Client: The target is the extradiol ring-cleavage dioxygenase LigAB LigA subunit domain-containing protein from Ktedonobacteria, possibly a single domain of it.

Target sequence: MSWKMINRILGLASVNQNFRQQLQRDPRATLEAYGFELTSEELEAICSYASLPFLQFCRRLMEDFGQDETIQ

Starting nanobody, numbered sequentially: QVKLEESGGGLVQAGGSLRLSCAASGRTDDIFSYGWFRQTPGKERELVAAIFLIIGLIHYADSVKGRFTISRDNAKSTVYLQMNSLKPEDTAVYYCAAVLSSDGREYWGPGTQVTVSS

This is the structural model for those sequences.
Amino acid sequence: MSWKMINRILGLASVNQNFRQQLQRDPRATLEAYGFELTSEELEAICSYASLPFLQFCRRLMEDFGQDETIQ
Amino acid sequence: QVKLEESGGGLVQAGGSLRLSCAASGRTDDIFSYGWFRQTPGKERELVAAIFLIIGLIHYADSVKGRFTISRDNAKSTVYLQMNSLKPEDTAVYYCAAVLSSDGREYWGPGTQVTVSS
């Protein structure tokens, strides 16, 4: 997952309460509706921790994807 | 618009320390995150450390955890990377990046060379 994609997810979830609530309730539908282009593996990972408390969600996302090599 | 400029790179012996600085100027009030990246020839840039200002999250790559520290000075719009216990594998061009919350645009500095001799 790219640095730009990570910042879009975390940024929206931080400042947009509707996005955050929708993401926690129905992560797959929400990510699709907002136009995120994620692999099946990325979607499954995010879905698996989307219901966690928000800070823990952000930490998990960074642990899983923050060490990916690409900036693209 | 945001402009980023790195400084503090150079030549250092293994086991040594360096502190990189990233000075941000322009519309810095809207910055959501800063990241330090590094790149060696023939490889893609890799994330070294990130700080997310609104949520208060700091993240490090496993290869630098415990050795590097990201910090910032809010009054000067400056982000730092303190690099301790440097290894030859840390040799790279180090880039500062920032992302704005308002438009999601990412800005990159020109980079600073860090060379760690064995």

Consultant: Every structure, and every gain, loss or lack of change, is a computational estimate rather than a measurement.

Client: The first mutant changes the nanobody's glycine 35 to leucine in CDR1 and isoleucine 55 to threonine in CDR2. What happens?

Consultant: It is strongly disfavored by the calculation, so the starting design remains the current lead. Gly35 grazes target Trp3, and Ile55 rests against target Phe54 and Cys58. The mutant cannot be placed reliably. Leucine may crowd the tryptophan, or polar threonine may suit the nonpolar patch poorly.

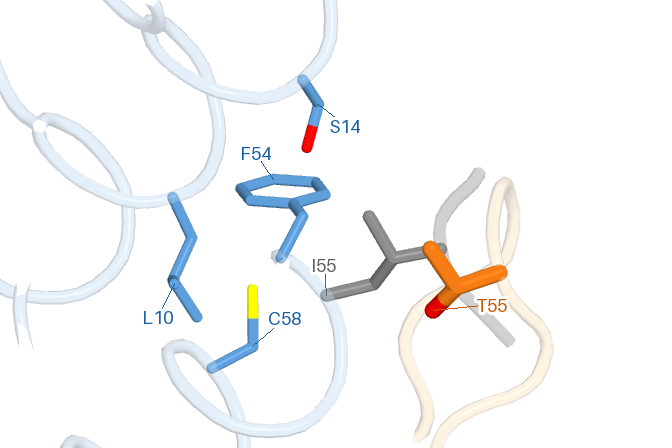
Isoleucine 55 to threonine, overlaid on the earlier pose near target Phe54 and Cys58, with the old side chain gray, the new one orange and target residues blue. Here and below, any dashes link polar atoms that lie close in one sampled model; only those that persist from model to model count as bonds in the text.

Client: What about serine 33 to threonine in CDR1, with isoleucine 55 to leucine?

Consultant: Computed binding goes down sharply, and neither is kept. Ser33 touches target Trp3 and hydrogen-bonds to target Asn7, while the mutant has no dependable pose. Both substitutions preserve chemical character, which suggests that shape matters at one or both sites.

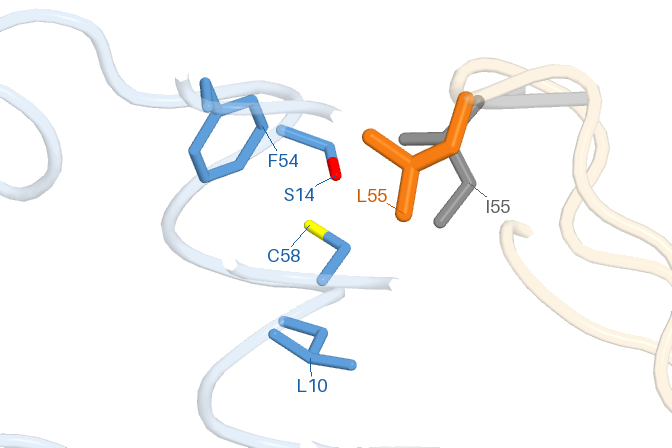
Isoleucine 55 to leucine, near target Leu10, Ser14, Phe54 and Cys58.

Client: And phenylalanine 52 to glutamine with histidine 59 to arginine, both in CDR2?

Consultant: The pair is predicted to be very damaging. Phe52 contacts target Trp3, Leu10 and Met62, and His59 shares that methionine. The mutant's placement is uncertain, but an amide and a positive charge plausibly cover this hydrophobic surface poorly.

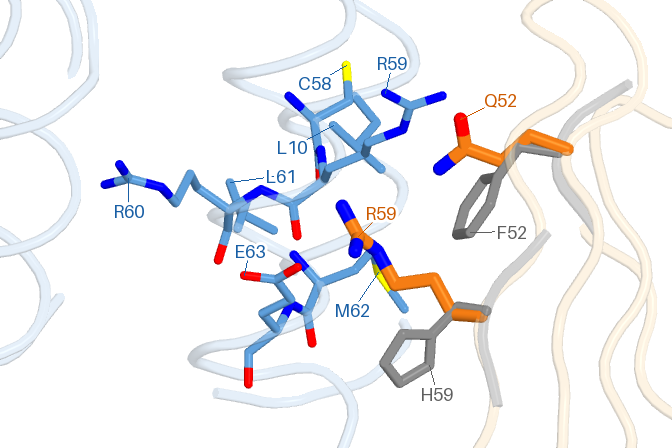
Phenylalanine 52 to glutamine and histidine 59 to arginine, overlaid on the earlier pose near target Leu10, Arg59 and Met62.

Client: How does aspartate 29 to serine in CDR1 fare with glycine 104 to tryptophan in CDR3?

Consultant: This is expected to enhance affinity and becomes the current lead. Gly104 has no consistent contact, whereas Trp104 lies against target Asn7, Arg8 and Gly11. The binder's Ile55 also gains target Leu10, and its Glu106 gains target Trp3 and a hydrogen bond to the target's Lys4 backbone, although its Leu57 loses target Met62. Position 29 makes no lasting contact either way, so the new ring is the likelier cause, though it is not tested alone.

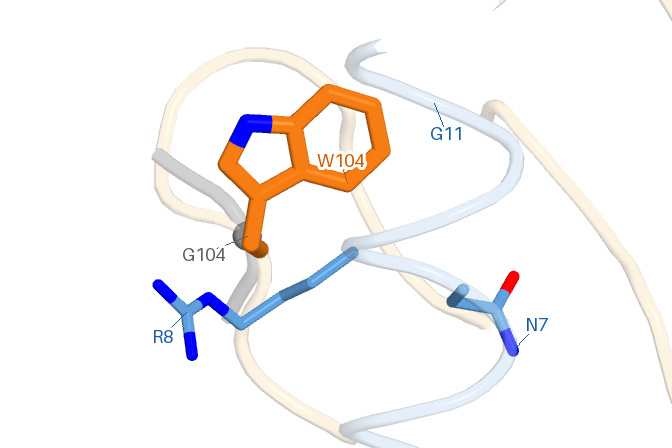
Glycine 104 to tryptophan, beside target Asn7, Arg8 and Gly11.

Client: From there, what of tyrosine 34 to valine in CDR1 and phenylalanine 52 to isoleucine?

Consultant: The calculation heavily disfavors them. Tyr34 only brushes target Trp3, while Phe52 spans target Trp3, Leu10 and Met62. No trustworthy complex emerges. Isoleucine may lack the ring's reach, or losing the tyrosine may unsettle the nanobody itself.

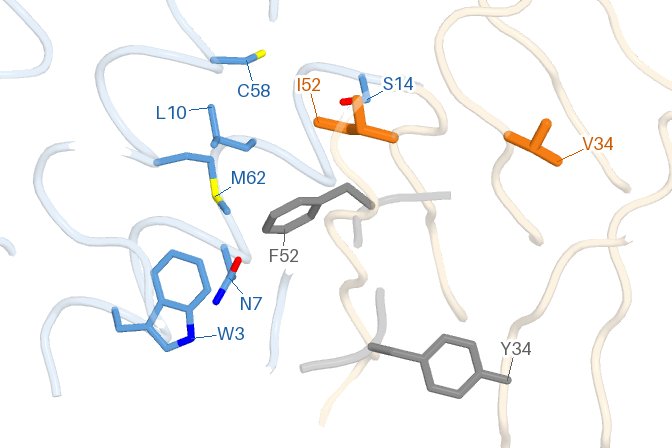
Tyrosine 34 to valine and phenylalanine 52 to isoleucine, with target Trp3, Leu10 and Met62.

Client: Suppose CDR3 takes tryptophan 104 to tyrosine and glutamate 106 to glutamine?

Consultant: That is predicted to be advantageous, and both enter the current lead. Tyr104 keeps the tryptophan's partners. Gln106 retains target Trp3, gives up target Lys4 and hydrogen-bonds to the backbone of target Gln72. Elsewhere, binder Phe32 gains target Asn7, and binder Val99 loses target Trp3. Removing a negative charge near target Glu69 may relieve repulsion, though the tyrosine could also contribute.

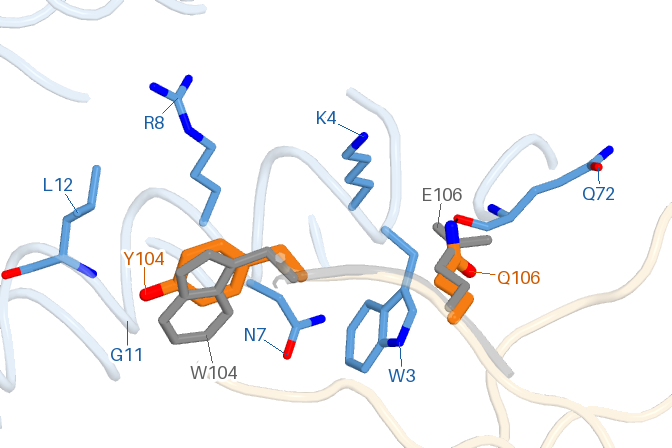
Tryptophan 104 to tyrosine and glutamate 106 to glutamine, with target Trp3, Asn7, Arg8 and Gln72.

Client: What about phenylalanine 32 to leucine in CDR1, with isoleucine 55 to valine?

Consultant: Computed binding drops steeply, so the current lead stands. Phe32 covers target Asn7, Leu10 and Gly11, but leucine reaches only Gly11. Val55 keeps target Phe54 and Cys58 while trading target Leu10 for Leu55. Uncovering Leu10 may outweigh two gains: binder Ile54 meets target Ser14, and binder His59 hydrogen-bonds to target Gln67.

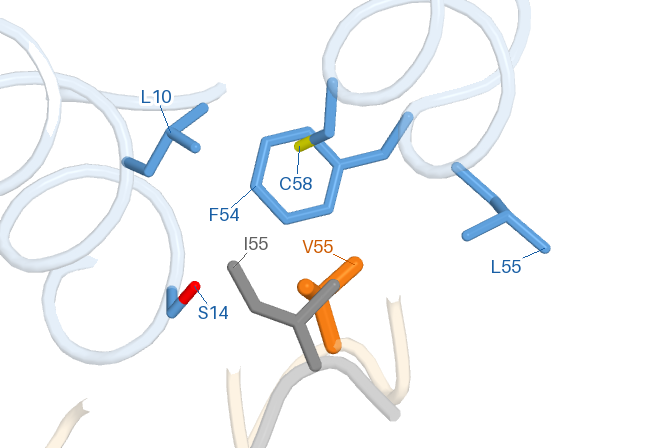
Isoleucine 55 to valine, near target Leu10, Phe54, Leu55 and Cys58.

Client: And phenylalanine 52 to lysine, paired with isoleucine 55 to valine?

Consultant: This is expected to reduce affinity greatly. No convincing pose replaces the old hydrophobic contacts. Lysine would put a charge among target Trp3, Leu10 and Met62, where burying it is probably costly, and valine offers less surface than isoleucine.

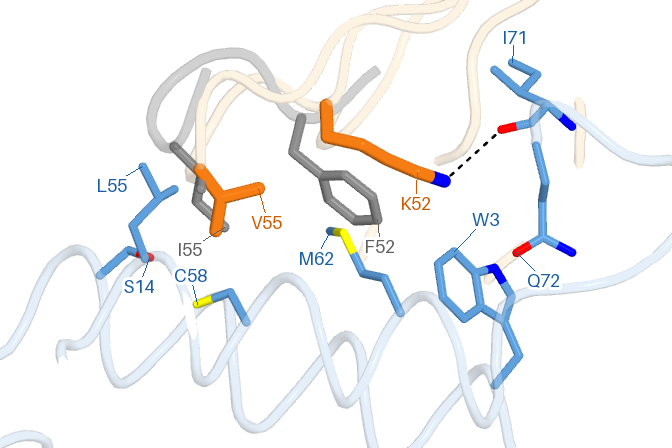
Phenylalanine 52 to lysine and isoleucine 55 to valine, with target Trp3, Cys58 and Met62.

Client: What follows from leucine 57 to serine in CDR2 and glutamine 106 to phenylalanine?

Consultant: The mutant is predicted to be severely damaging, and its binding geometry is unresolved. In the current lead, Leu57 leans on target Leu55, Cys58 and Arg59. Serine would cover less of that helix, while phenylalanine's side chain cannot hydrogen-bond to target Gln72. Either could be responsible.

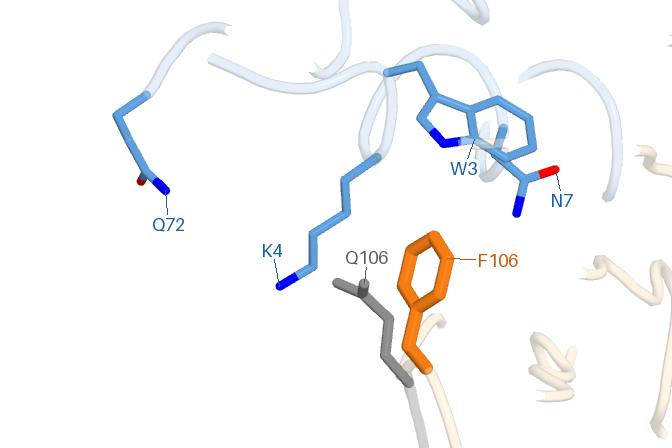
Glutamine 106 to phenylalanine, near target Trp3, Lys4, Asn7 and Gln72.

Client: How about phenylalanine 32 to leucine with leucine 57 to isoleucine?

Consultant: The calculation disfavors it by a wide margin. Leu32 again loses target Asn7 and Leu10, and Ile57 loses target Arg59. Binder Ile55 also leaves Leu10, although it and its neighbor Ile54 gain target Ser14. Both Leu32 mutants thus uncover Leu10, suggesting a role for the ring without isolating it.

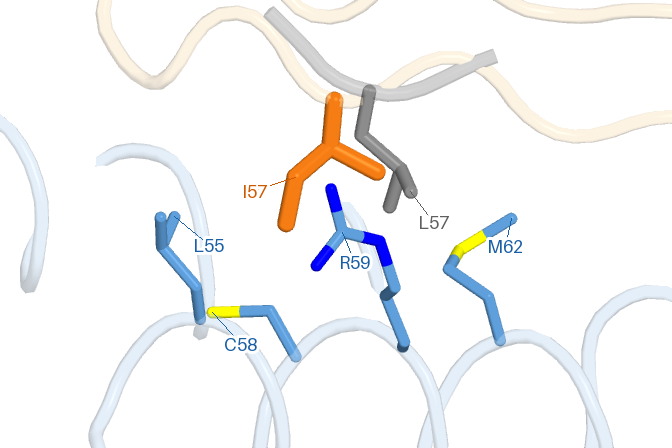
Leucine 57 to isoleucine, beside target Leu55, Cys58, Arg59 and Met62.

Client: What about aspartate 103 to asparagine and glutamine 106 to valine, both in CDR3?

Consultant: Computed binding goes up, making this the current lead. Position 103 only skims target Lys4 before and after. Val106 gives up the hydrogen bond to target Gln72 but sits against both target Trp3 and Lys4. A compact nonpolar group may suit the tryptophan ring and lysine's carbon chain, although removing aspartate's charge could matter too.

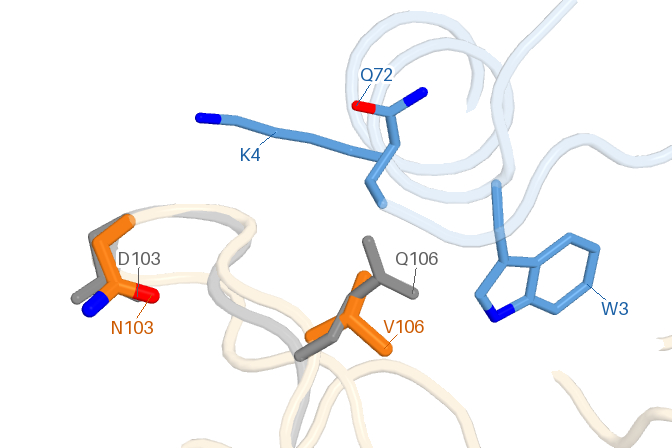
Aspartate 103 to asparagine and glutamine 106 to valine, with target Trp3, Lys4 and Gln72.

Client: And asparagine 103 to aspartate with tyrosine 104 to glycine?

Consultant: That is expected to reduce affinity substantially, so neither carries forward. In the current lead, Tyr104 covers target Asn7, Arg8, Gly11 and Leu12 and hydrogen-bonds to the Leu12 backbone. Glycine merely grazes target Lys4, Asp103 has no persistent contact, and binder Phe32 loses target Asn7. The missing ring is the likeliest explanation.

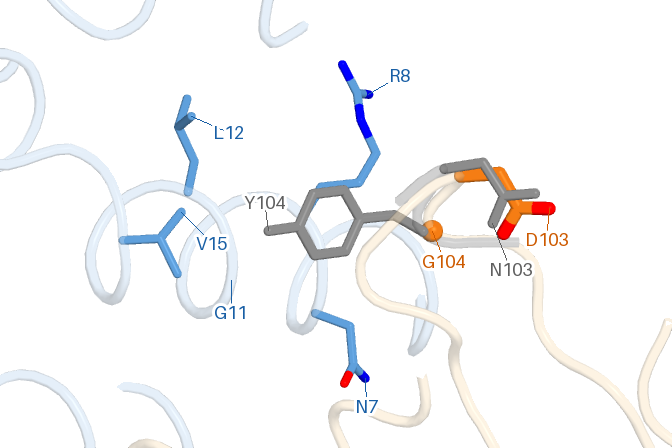
Asparagine 103 to aspartate and tyrosine 104 to glycine, with target Asn7, Arg8, Gly11 and Leu12.

Client: How do phenylalanine 52 to leucine and isoleucine 55 to valine do together?

Consultant: They are strongly disfavored by the calculation, with no credible placement. Phe52 and Ile55 share target Leu10, and Ile55 now also meets target Ser14 alongside Phe54 and Cys58. Shrinking both may leave this surface underfilled, even with hydrophobic replacements.

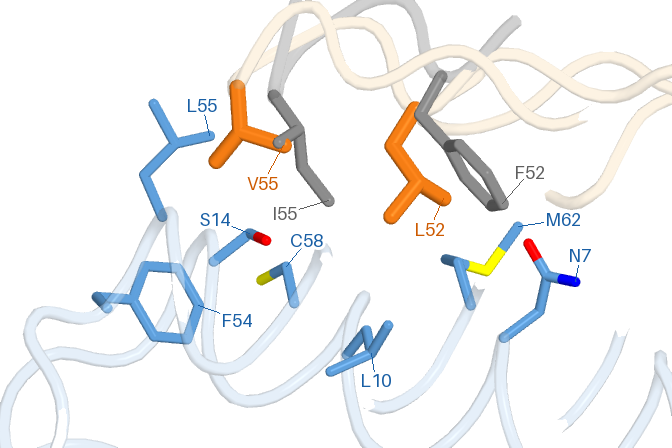
Phenylalanine 52 to leucine and isoleucine 55 to valine, near target Leu10, Phe54, Cys58 and Met62.

Client: What of isoleucine 55 to phenylalanine, with valine 99 to glutamine in CDR3?

Consultant: Computed binding falls far below the current lead's. Val99 touches target Asn7, and Ile55 fits between target Leu10 and Phe54. Both replacements are larger and might crowd these sites, but the modelled complex is too uncertain to tell.

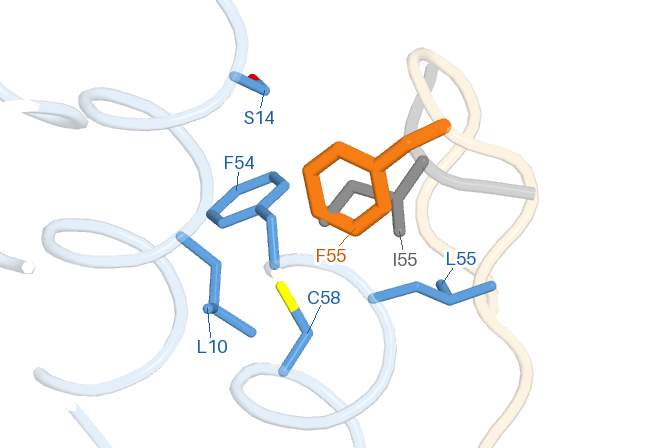
Isoleucine 55 to phenylalanine, near target Leu10, Ser14, Phe54 and Cys58.

Client: And serine 33 to glutamate, with alanine 50 to isoleucine in CDR2?

Consultant: This is predicted to be highly damaging, and no reliable pose results. Ser33 hydrogen-bonds to target Asn7, and Ala50 abuts target Trp3. There may be too little room for a long charged side chain or a branched one.

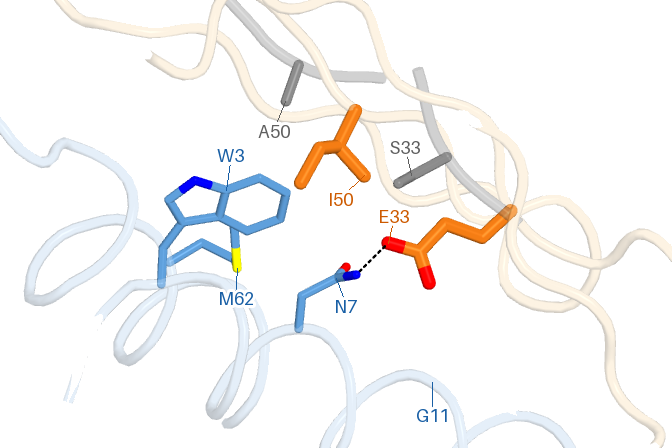
Serine 33 to glutamate and alanine 50 to isoleucine, with target Trp3, Asn7, Gly11 and Met62.

Client: What about leucine 57 to histidine with valine 99 to threonine?

Consultant: Computed binding goes down a long way. Leu57 rests on target Cys58 and Arg59, which histidine hardly reaches, while Thr99 keeps valine's contact with target Asn7. Looser packing at 57 may explain the loss, though added polarity at 99 cannot be excluded.

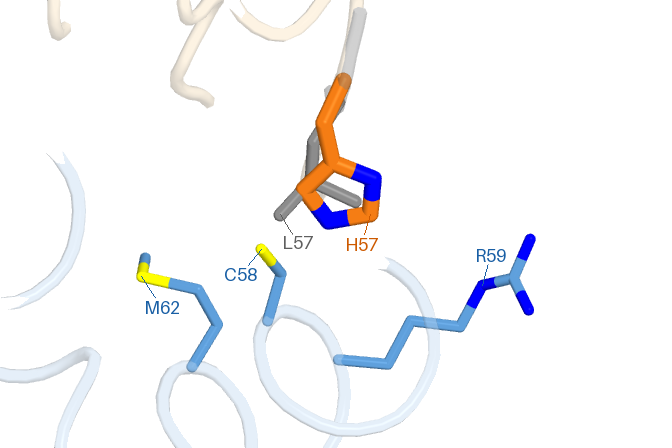
Leucine 57 to histidine, beside target Cys58, Arg59 and Met62.

Client: Which design is best overall?

Consultant: The one carrying aspartate 29 to serine, aspartate 103 to asparagine, glycine 104 to tyrosine and glutamate 106 to valine. The calculation strongly favors it over the start and models its interface with confidence.

Final sequence: QVKLEESGGGLVQAGGSLRLSCAASGRTSDIFSYGWFRQTPGKERELVAAIFLIIGLIHYADSVKGRFTISRDNAKSTVYLQMNSLKPEDTAVYYCAAVLSSNYRVYWGPGTQVTVSS

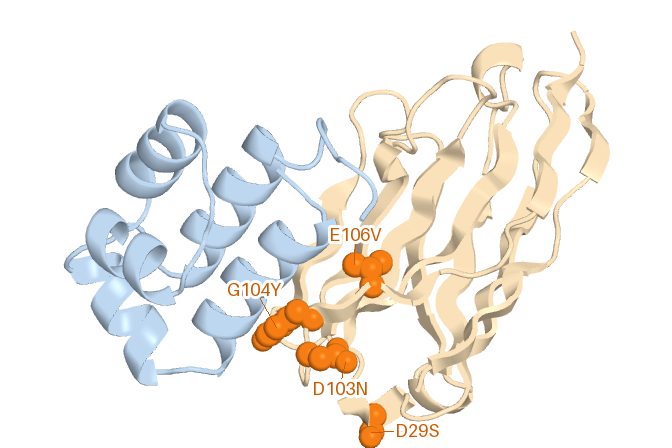
The final complex, with the target pale blue, the binder pale orange and side chains that differ from the start as orange spheres.

Client: So what does this target want from a binder?

Consultant: The predictions favor closely fitted, largely nonpolar cover for its helices. Target Trp3 is surrounded by the binder's Ala50, Phe52 and Val106 and its framework Phe37 and Leu47. Target Leu10 is covered by binder Phe32, Phe52 and Ile55, while binder Ile55, Leu57 and His59 follow the helix from target Phe54 to Met62.

On the binder, they favor aromatic rings at 32, 52 and 104, isoleucine at 55, leucine at 57, a small hydrogen-bonding residue at 33, and compact nonpolar residues at 50, 99 and 106. They argue against removing those rings, reshaping 55, adding polarity at 52 or 57, enlarging 33 or 50, and placing negative charge near target Glu69. Because every mutant carries paired substitutions, each single-position preference remains an inference.